# Minibinder design against a CDGSH-type Zn-finger protein

The target is a CDGSH-type Zn-finger protein from Allonocardiopsis opalescens.

Target sequence: MREDGEAEVVVTPCENGPLLVRGAVRITTQDGESIEAGRRTIALCRCGASAVKPFCDGSHKAVGFTAGSGPDRPRD

Starting binder: PSKKELLIRFLKKDYDVDVAVDEYGDIYIVVYDEKIVREVDRVVKNFMGGAPYEKDLDGKYGPHMIIELSSKLVKKYLN

Modelled complex:
Amino acid sequence: MREDGEAEVVVTPCENGPLLVRGAVRITTQDGESIEAGRRTIALCRCGASAVKPFCDGSHKAVGFTAGSGPDRPRD
Amino acid sequence: PSKKELLIRFLKKDYDVDVAVDEYGDIYIVVYDEKIVREVDRVVKNFMGGAPYEKDLDGKYGPHMIIELSSKLVKKYLN
């Protein structure tokens, strides 16, 4: 549980899945209009297949999306 | 392996969910299929020994349920 007034936003990539966003975040269109997420923890599409973009709807599993939780490693 | 590790492995193996752990040790379980919401909740409840935890069922878009297990609960019940 986070303290009141905490400004930190944490983004956690799920392995082969969405970006989970926690914290005080605003989502806007490219024209600056607010998009209401409707929950405290937000799941954002990473795979590009969601029917309700920018939000994740589980489509990443149906399309076999693969991506790690961390950044790719540099090559030698 | 800890009960935390066992829970995460079990959920990922047998259910179509995503599980994430943040830097504070909180666990997030993301359920996309309405048909498994009750069963996933039952599994988590069993691992938690009946202890209460946050469930978010109110999203208009996206997942049907997100379970949040605070690090305090994880330390107490899933050590």

All structures and binding effects described here are computed, not measured.

## 1. P63Y and E68Y

The binder's loop residue Pro63 touches target Ala43 and makes a backbone hydrogen bond to Arg39, while strand residue Glu68 hydrogen-bonds to target Thr41. The design is predicted to bind far better and becomes the running best.

Tyr63 keeps the Ala43 contact and pairs its backbone with that of target Cys56, and Tyr68 lies against target Arg22. Removing proline frees a backbone NH, and aromatic rings suit arginine's flat end. Either could contribute.

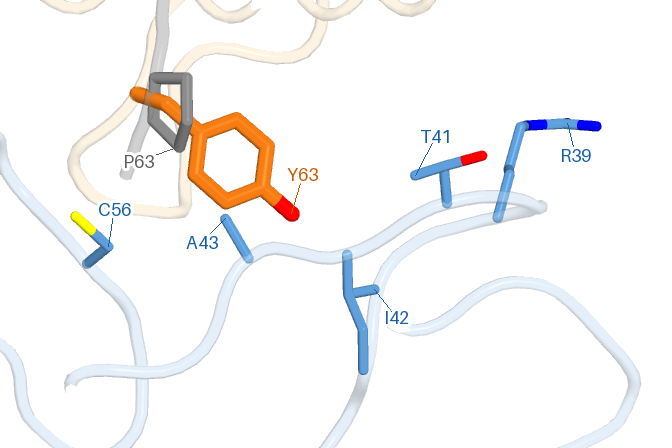
P63Y near target Arg39, Ala43 and Cys56, with the old side chain gray, the new one orange and target residues blue. These views use one predicted model apiece and draw its polar contacts as dashes; the text follows the consensus of the predictions, so the two can differ.

## 2. Y32W and I66L

Binder Tyr32, in a loop, rests on target Cys56, Asp57, Gly58, His60 and Lys61. Strand residue Ile66 meets target Thr41 and Ile42. The pair scores above the running best and is carried forward.

Trp32 covers the same patch and also reaches Pro18, while Leu66 keeps only Thr41. The larger ring plausibly fills this surface better, though neither substitution is tested alone.

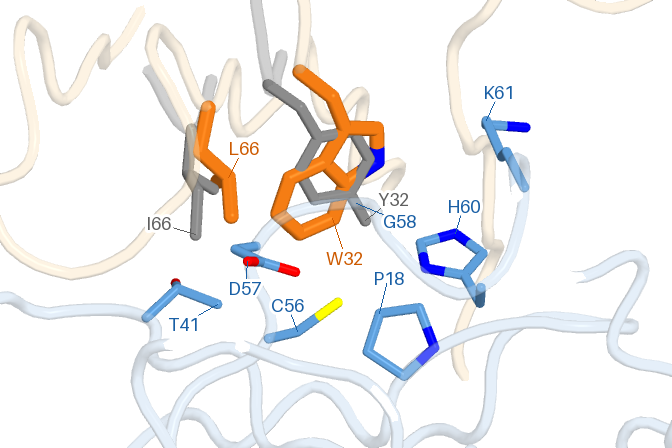
Y32W and I66L with target Pro18, Thr41, Cys56 to Gly58, His60 and Lys61.

## 3. D22V and Y61V

On the binder's first strand, Asp22 grazes target Val10 and Thr12. Loop residue Tyr61 contacts target Arg39 and Phe55 and hydrogen-bonds to the Glu36 backbone. The calculation disfavors the design, so it is dropped.

Val22 settles against Thr12, and Val61 retains only Phe55. Binder Tyr24 also loses target Glu8, and binder Asp18 loses target Cys14. These wider losses may outweigh the new nonpolar contact.

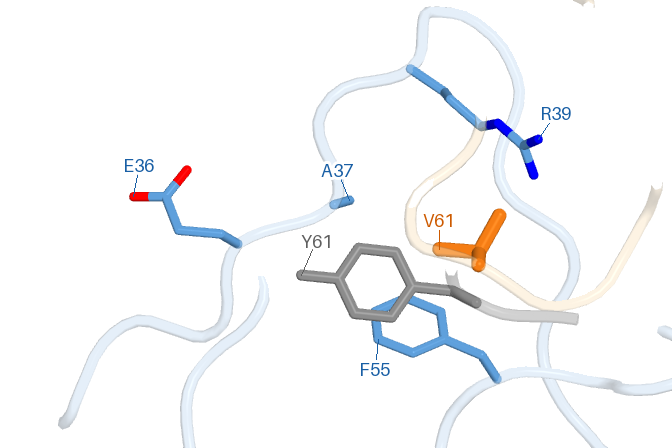
Y61V beside target Glu36, Ala37, Arg39 and Phe55.

## 4. Y15A, D22V and V30L

Binder Tyr15, in a loop, has no consistent target partner. Asp22 skims target Val10 and Thr12, and strand residue Val30 sits on target Leu20. Predicted binding is worse, and the running best stands.

Val22 reaches target Thr12 and Arg22, but Ala15 only brushes Lys61, and Leu30 only brushes Cys14 and Leu20. Binder Asp16 loses its salt bridge to target Lys61, suggesting a disturbed loop.

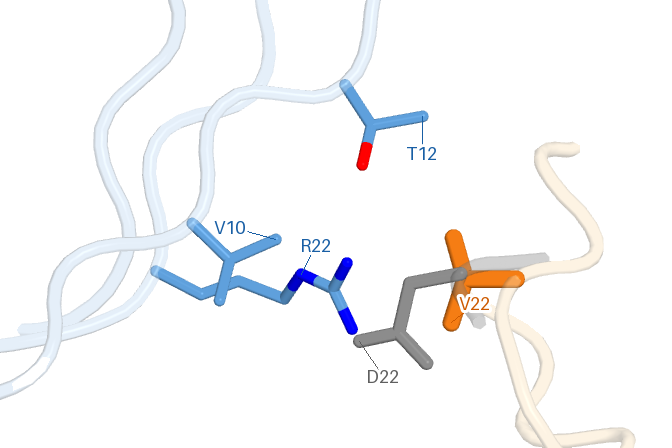
D22V with target Val10, Thr12 and Arg22.

## 5. V30L and Y61V

Binder Val30 contacts target Leu20, and Tyr61 spans target Glu36, Arg39 and Phe55. This combination scores below the running best and is set aside.

Leu30 still meets Leu20. Val61 nestles against target Val52 and Phe55 and makes a backbone hydrogen bond to Arg39. However, binder Tyr24 and Tyr28 lose contacts, perhaps because the longer leucine shifts how the sheet sits.

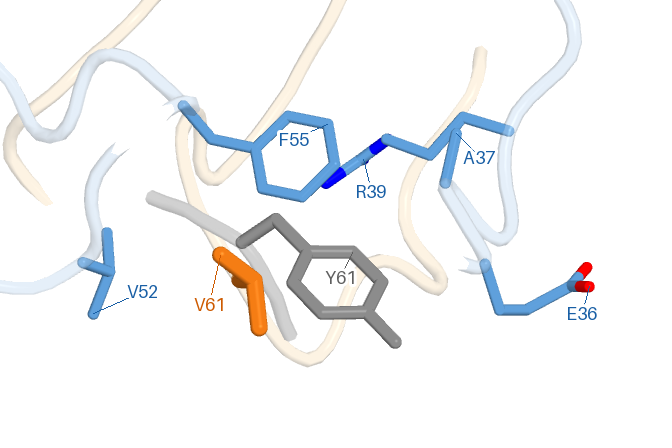
Y61V near target Glu36, Arg39, Val52 and Phe55.

## 6. Y15A and D22V

Binder Tyr15 has no regular partner, and Asp22 lies at the edge of target Val10 and Thr12. The design is predicted to bind far worse and is discarded.

Ala15 makes a backbone hydrogen bond to target Lys61 and Val22 touches Thr12, but binder Asp16 again lets go of Lys61. That loss accompanies both Y15A designs, so Tyr15 may support its loop. The contacts do not explain why design 4, which adds V30L, suffers less.

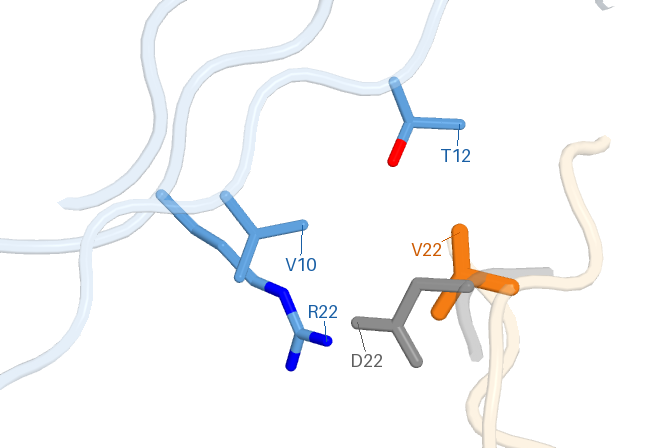
D22V among target Val10, Thr12 and Arg22.

## 7. D18N and Y63F

Binder strand residue Asp18 touches target Cys14, hydrogen-bonds to His60 and forms a salt bridge with Lys61. Tyr63 now lies against target Arg39 and hydrogen-bonds to the Thr41 backbone. The pair is disfavored by the calculation and is not kept.

Asn18 preserves the Cys14 and His60 contacts but lacks the charge for the salt bridge. Phe63, without a hydroxyl, only grazes Thr41 and Cys56. Either lost polar interaction could explain the decline.

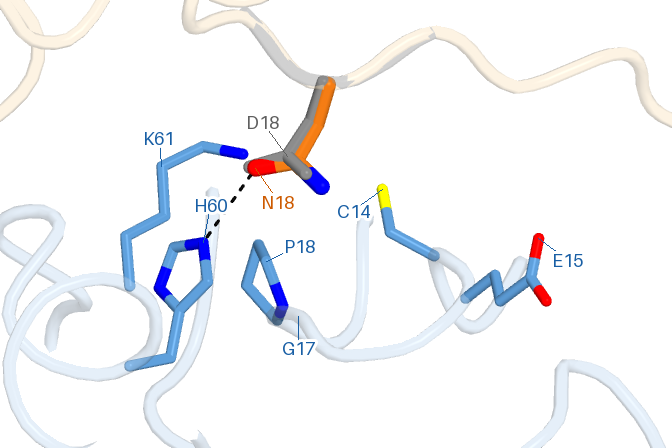
D18N with target Cys14, His60, Lys61 and neighboring residues.

## 8. Y24D and E54Y

Binder loop residue Tyr24 covers target Arg2, Glu8 and Val10, hydrogen-bonding to Glu8. Strand residue Glu54 forms salt bridges with target Arg22 and Arg40. The result falls far below the running best, which stays in place.

Asp24 finds no lasting partner, and Tyr54 merely leans on Arg40. New salt bridges appear elsewhere, but apparently cannot replace both an aromatic contact and an acid between arginines.

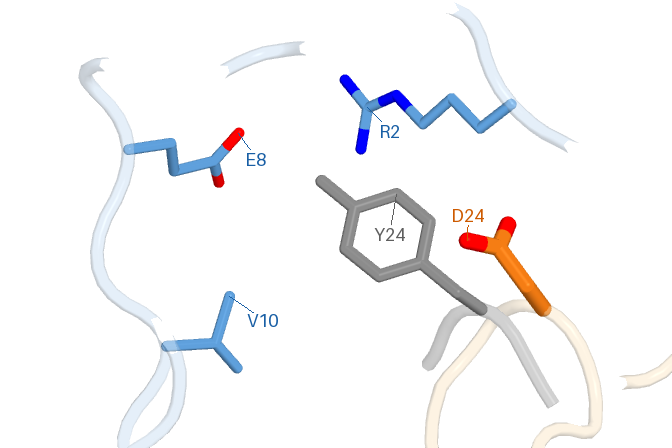
Y24D beside target Arg2, Glu8 and Val10.

## 9. D56N and Y63Q

Binder strand residue Asp56 touches target Arg39, as does Tyr63, which also bonds to the Thr41 backbone. Predicted binding is about unchanged, and the running best is retained.

Asn56 has little contact with Arg39, but Gln63 hydrogen-bonds to that residue and to the backbones of target Ala43 and Cys56. A flexible amide seems able to stand in for tyrosine here, although opposing effects could be canceling.

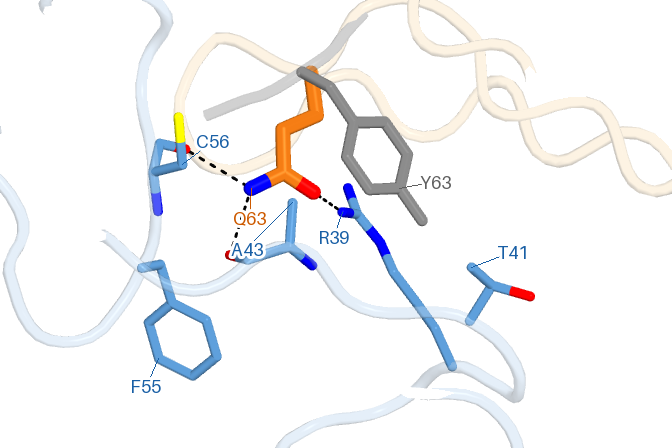
Y63Q with target Arg39, Thr41, Ala43, Phe55 and Cys56.

## 10. Y24N and Y61G

Binder Tyr24 rests on target Arg2, Glu8 and Val10, and Tyr61 on target Arg39 and Phe55. The design is predicted to bind worse and goes no further.

Asn24 only skims Glu8 and Val10, and Gly61 only skims Ala43, Phe55 and Cys56. Both substitutions probably give up buried surface, and glycine may also loosen the loop.

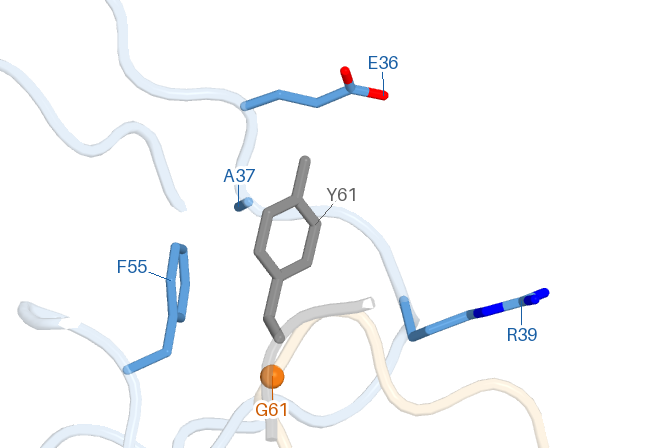
Y61G near target Glu36, Ala37, Arg39 and Phe55.

## 11. W32Y, Y63P and Y68E

These substitutions restore starting residues. Binder Trp32 covers target Pro18 and the patch around Gly58, Tyr63 meets target Arg39 and Thr41, and Tyr68 meets target Arg22. The calculation strongly disfavors the reversal, and it is dropped.

Tyr32 no longer reaches Pro18, Pro63 returns to its original contacts, and Glu68 pairs with target Arg40. Binder Glu54 loses its bridge to Arg22. With Leu66 still present, the result supports the joint value of the three aromatic residues.

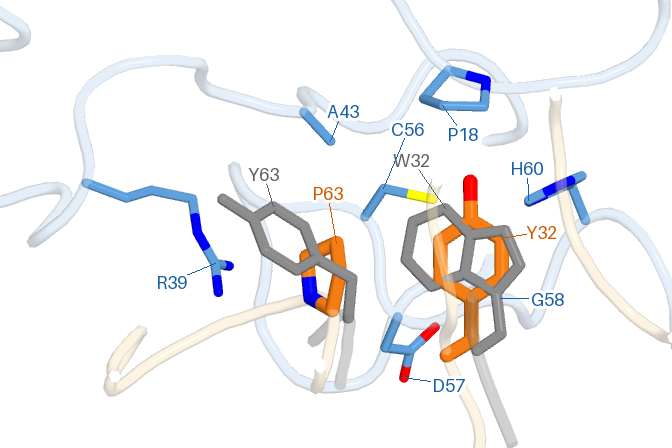
W32Y and Y63P with target Pro18, Arg39, Ala43, Cys56 to Gly58 and His60.

## 12. F10E, D16L and Y61V

Binder Phe10 lies in a helix without a consistent target contact. Loop residue Asp16 forms a salt bridge with target Lys61, and Tyr61 meets target Glu36, Arg39 and Phe55. The design is favored by the calculation and becomes the running best.

Glu10 also stays clear of the target. Leu16 lies against Lys61, probably along its nonpolar stem, while binder Asp18 still pairs with its charge. Val61 fits against Val52 and Phe55, with a backbone hydrogen bond to Arg39. Because Y61V also appears in designs 3 and 5, its value may depend on context, or the other substitutions may supply the gain.

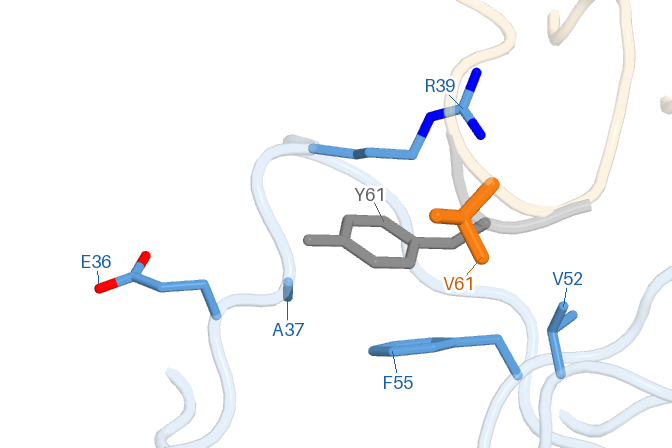
Y61V alongside target Glu36, Arg39, Val52 and Phe55.

## 13. D22V, Y24E and Y68R

Binder Asp22 now touches target Val10, Tyr24 covers target Arg2 and Val10, and Tyr68 rests on target Arg22. The design scores below the running best and is not adopted.

Val22 contacts Arg22, but neither Glu24 nor Arg68 holds a partner, and binder Glu54 loses its Arg22 bridge. Lost ring contacts are a likely cost, and Arg68 may be repelled by the target's arginines.

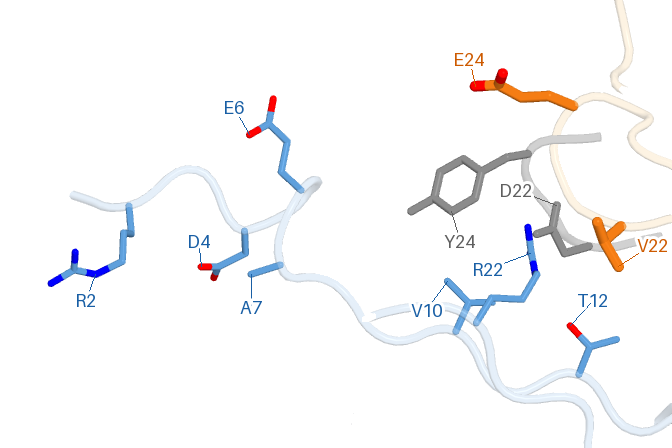
Y24E and D22V near target Arg2, Val10, Thr12 and Arg22.

## 14. D18Y, Y24L and D56F

Binder Asp18 engages target Cys14, His60 and Lys61, Tyr24 covers target Arg2 and Val10, and Asp56 now forms a salt bridge with target Arg39. Predicted binding is far worse, so the running best is unchanged.

The complex is too uncertain for new contacts to be read. Replacing acids that face basic residues with bulky rings is a plausible cause, but remains speculation.

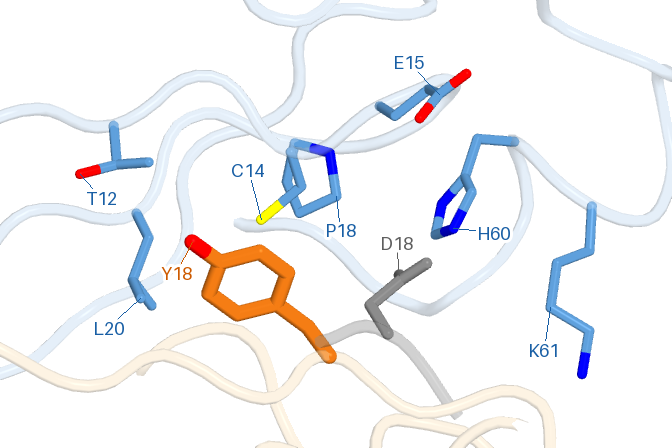
D18Y with target Cys14, His60, Lys61 and their surroundings.

## 15. D18S, E54L and D58N

Binder Asp18 pairs with target His60 and Lys61, and Glu54 with target Arg22 and Arg40. Loop residue Asp58 makes a backbone hydrogen bond to target Arg39. This design scores far below the running best and is discarded.

Ser18 keeps only Cys14, and Leu54 merely brushes target Met1. Asn58 preserves the backbone bond, so the lost charge pairs at 18 and 54 are the likelier explanation.

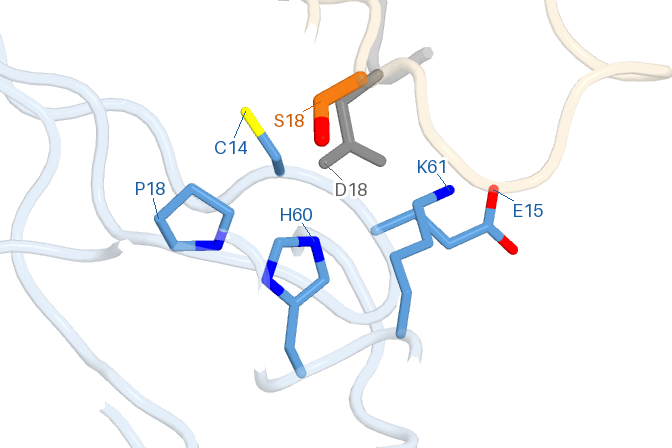
D18S beside target Cys14, Glu15, Pro18, His60 and Lys61.

## 16. E54Q and L66H

Binder Glu54 bridges target Arg22 and Arg40, while Leu66 sits against target Thr41. The pair is strongly disfavored by the calculation and is not kept.

Gln54 hydrogen-bonds to both arginines, and His66 adds a hydrogen bond to Thr41, but binder Asp56 loses its bridge to target Arg39. Neutral hydrogen bonds appear to be poor replacements for charge pairs here, though histidine may carry its own cost.

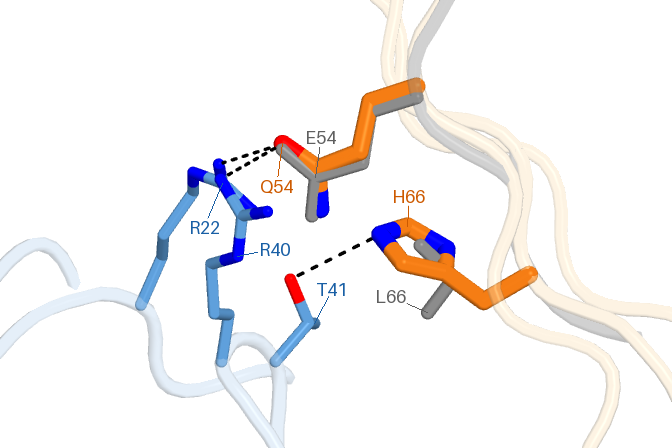
E54Q and L66H with target Arg22, Arg40 and Thr41.

## What the target wants

Design 12 is the overall best, carrying F10E, D16L, Y32W, Y61V, P63Y, I66L and E68Y. It has a confidently modelled interface and is predicted to bind far better than the start.

Final binder: PSKKELLIRELKKDYLVDVAVDEYGDIYIVVWDEKIVREVDRVVKNFMGGAPYEKDLDGKVGYHMLIYLSSKLVKKYLN

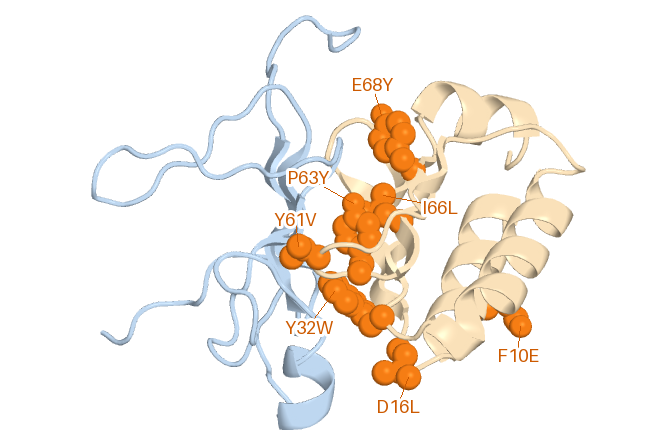
The final complex, with the target pale blue, the binder pale orange and side chains that differ from the start as orange spheres.

The predictions favor acids facing the target's basic residues: binder Asp18 at His60 and Lys61, and Glu54 at Arg22 and Arg40. Binder Asp56 also pairs with target Arg39, though asparagine is tolerated there alongside Gln63.

They also favor broad rings: binder Trp32 over target Pro18 and the Gly58 patch, Tyr24 over Arg2 and Val10, and Tyr68 against Arg22. Binder position 63 suits a hydrogen-bonding side chain such as tyrosine or glutamine. Nonpolar residues complete the interface, with binder Leu16 on target Lys61, Val30 on Leu20, Val61 on Val52 and Phe55, and Leu66 on Thr41.

Every design that removes the charge at binder position 18 or 54, replaces Tyr24, or includes Y15A, D22V or V30L scores below the running best. These substitutions are only tested in combination, so individual costs are uncertain, but the predictions favor avoiding them.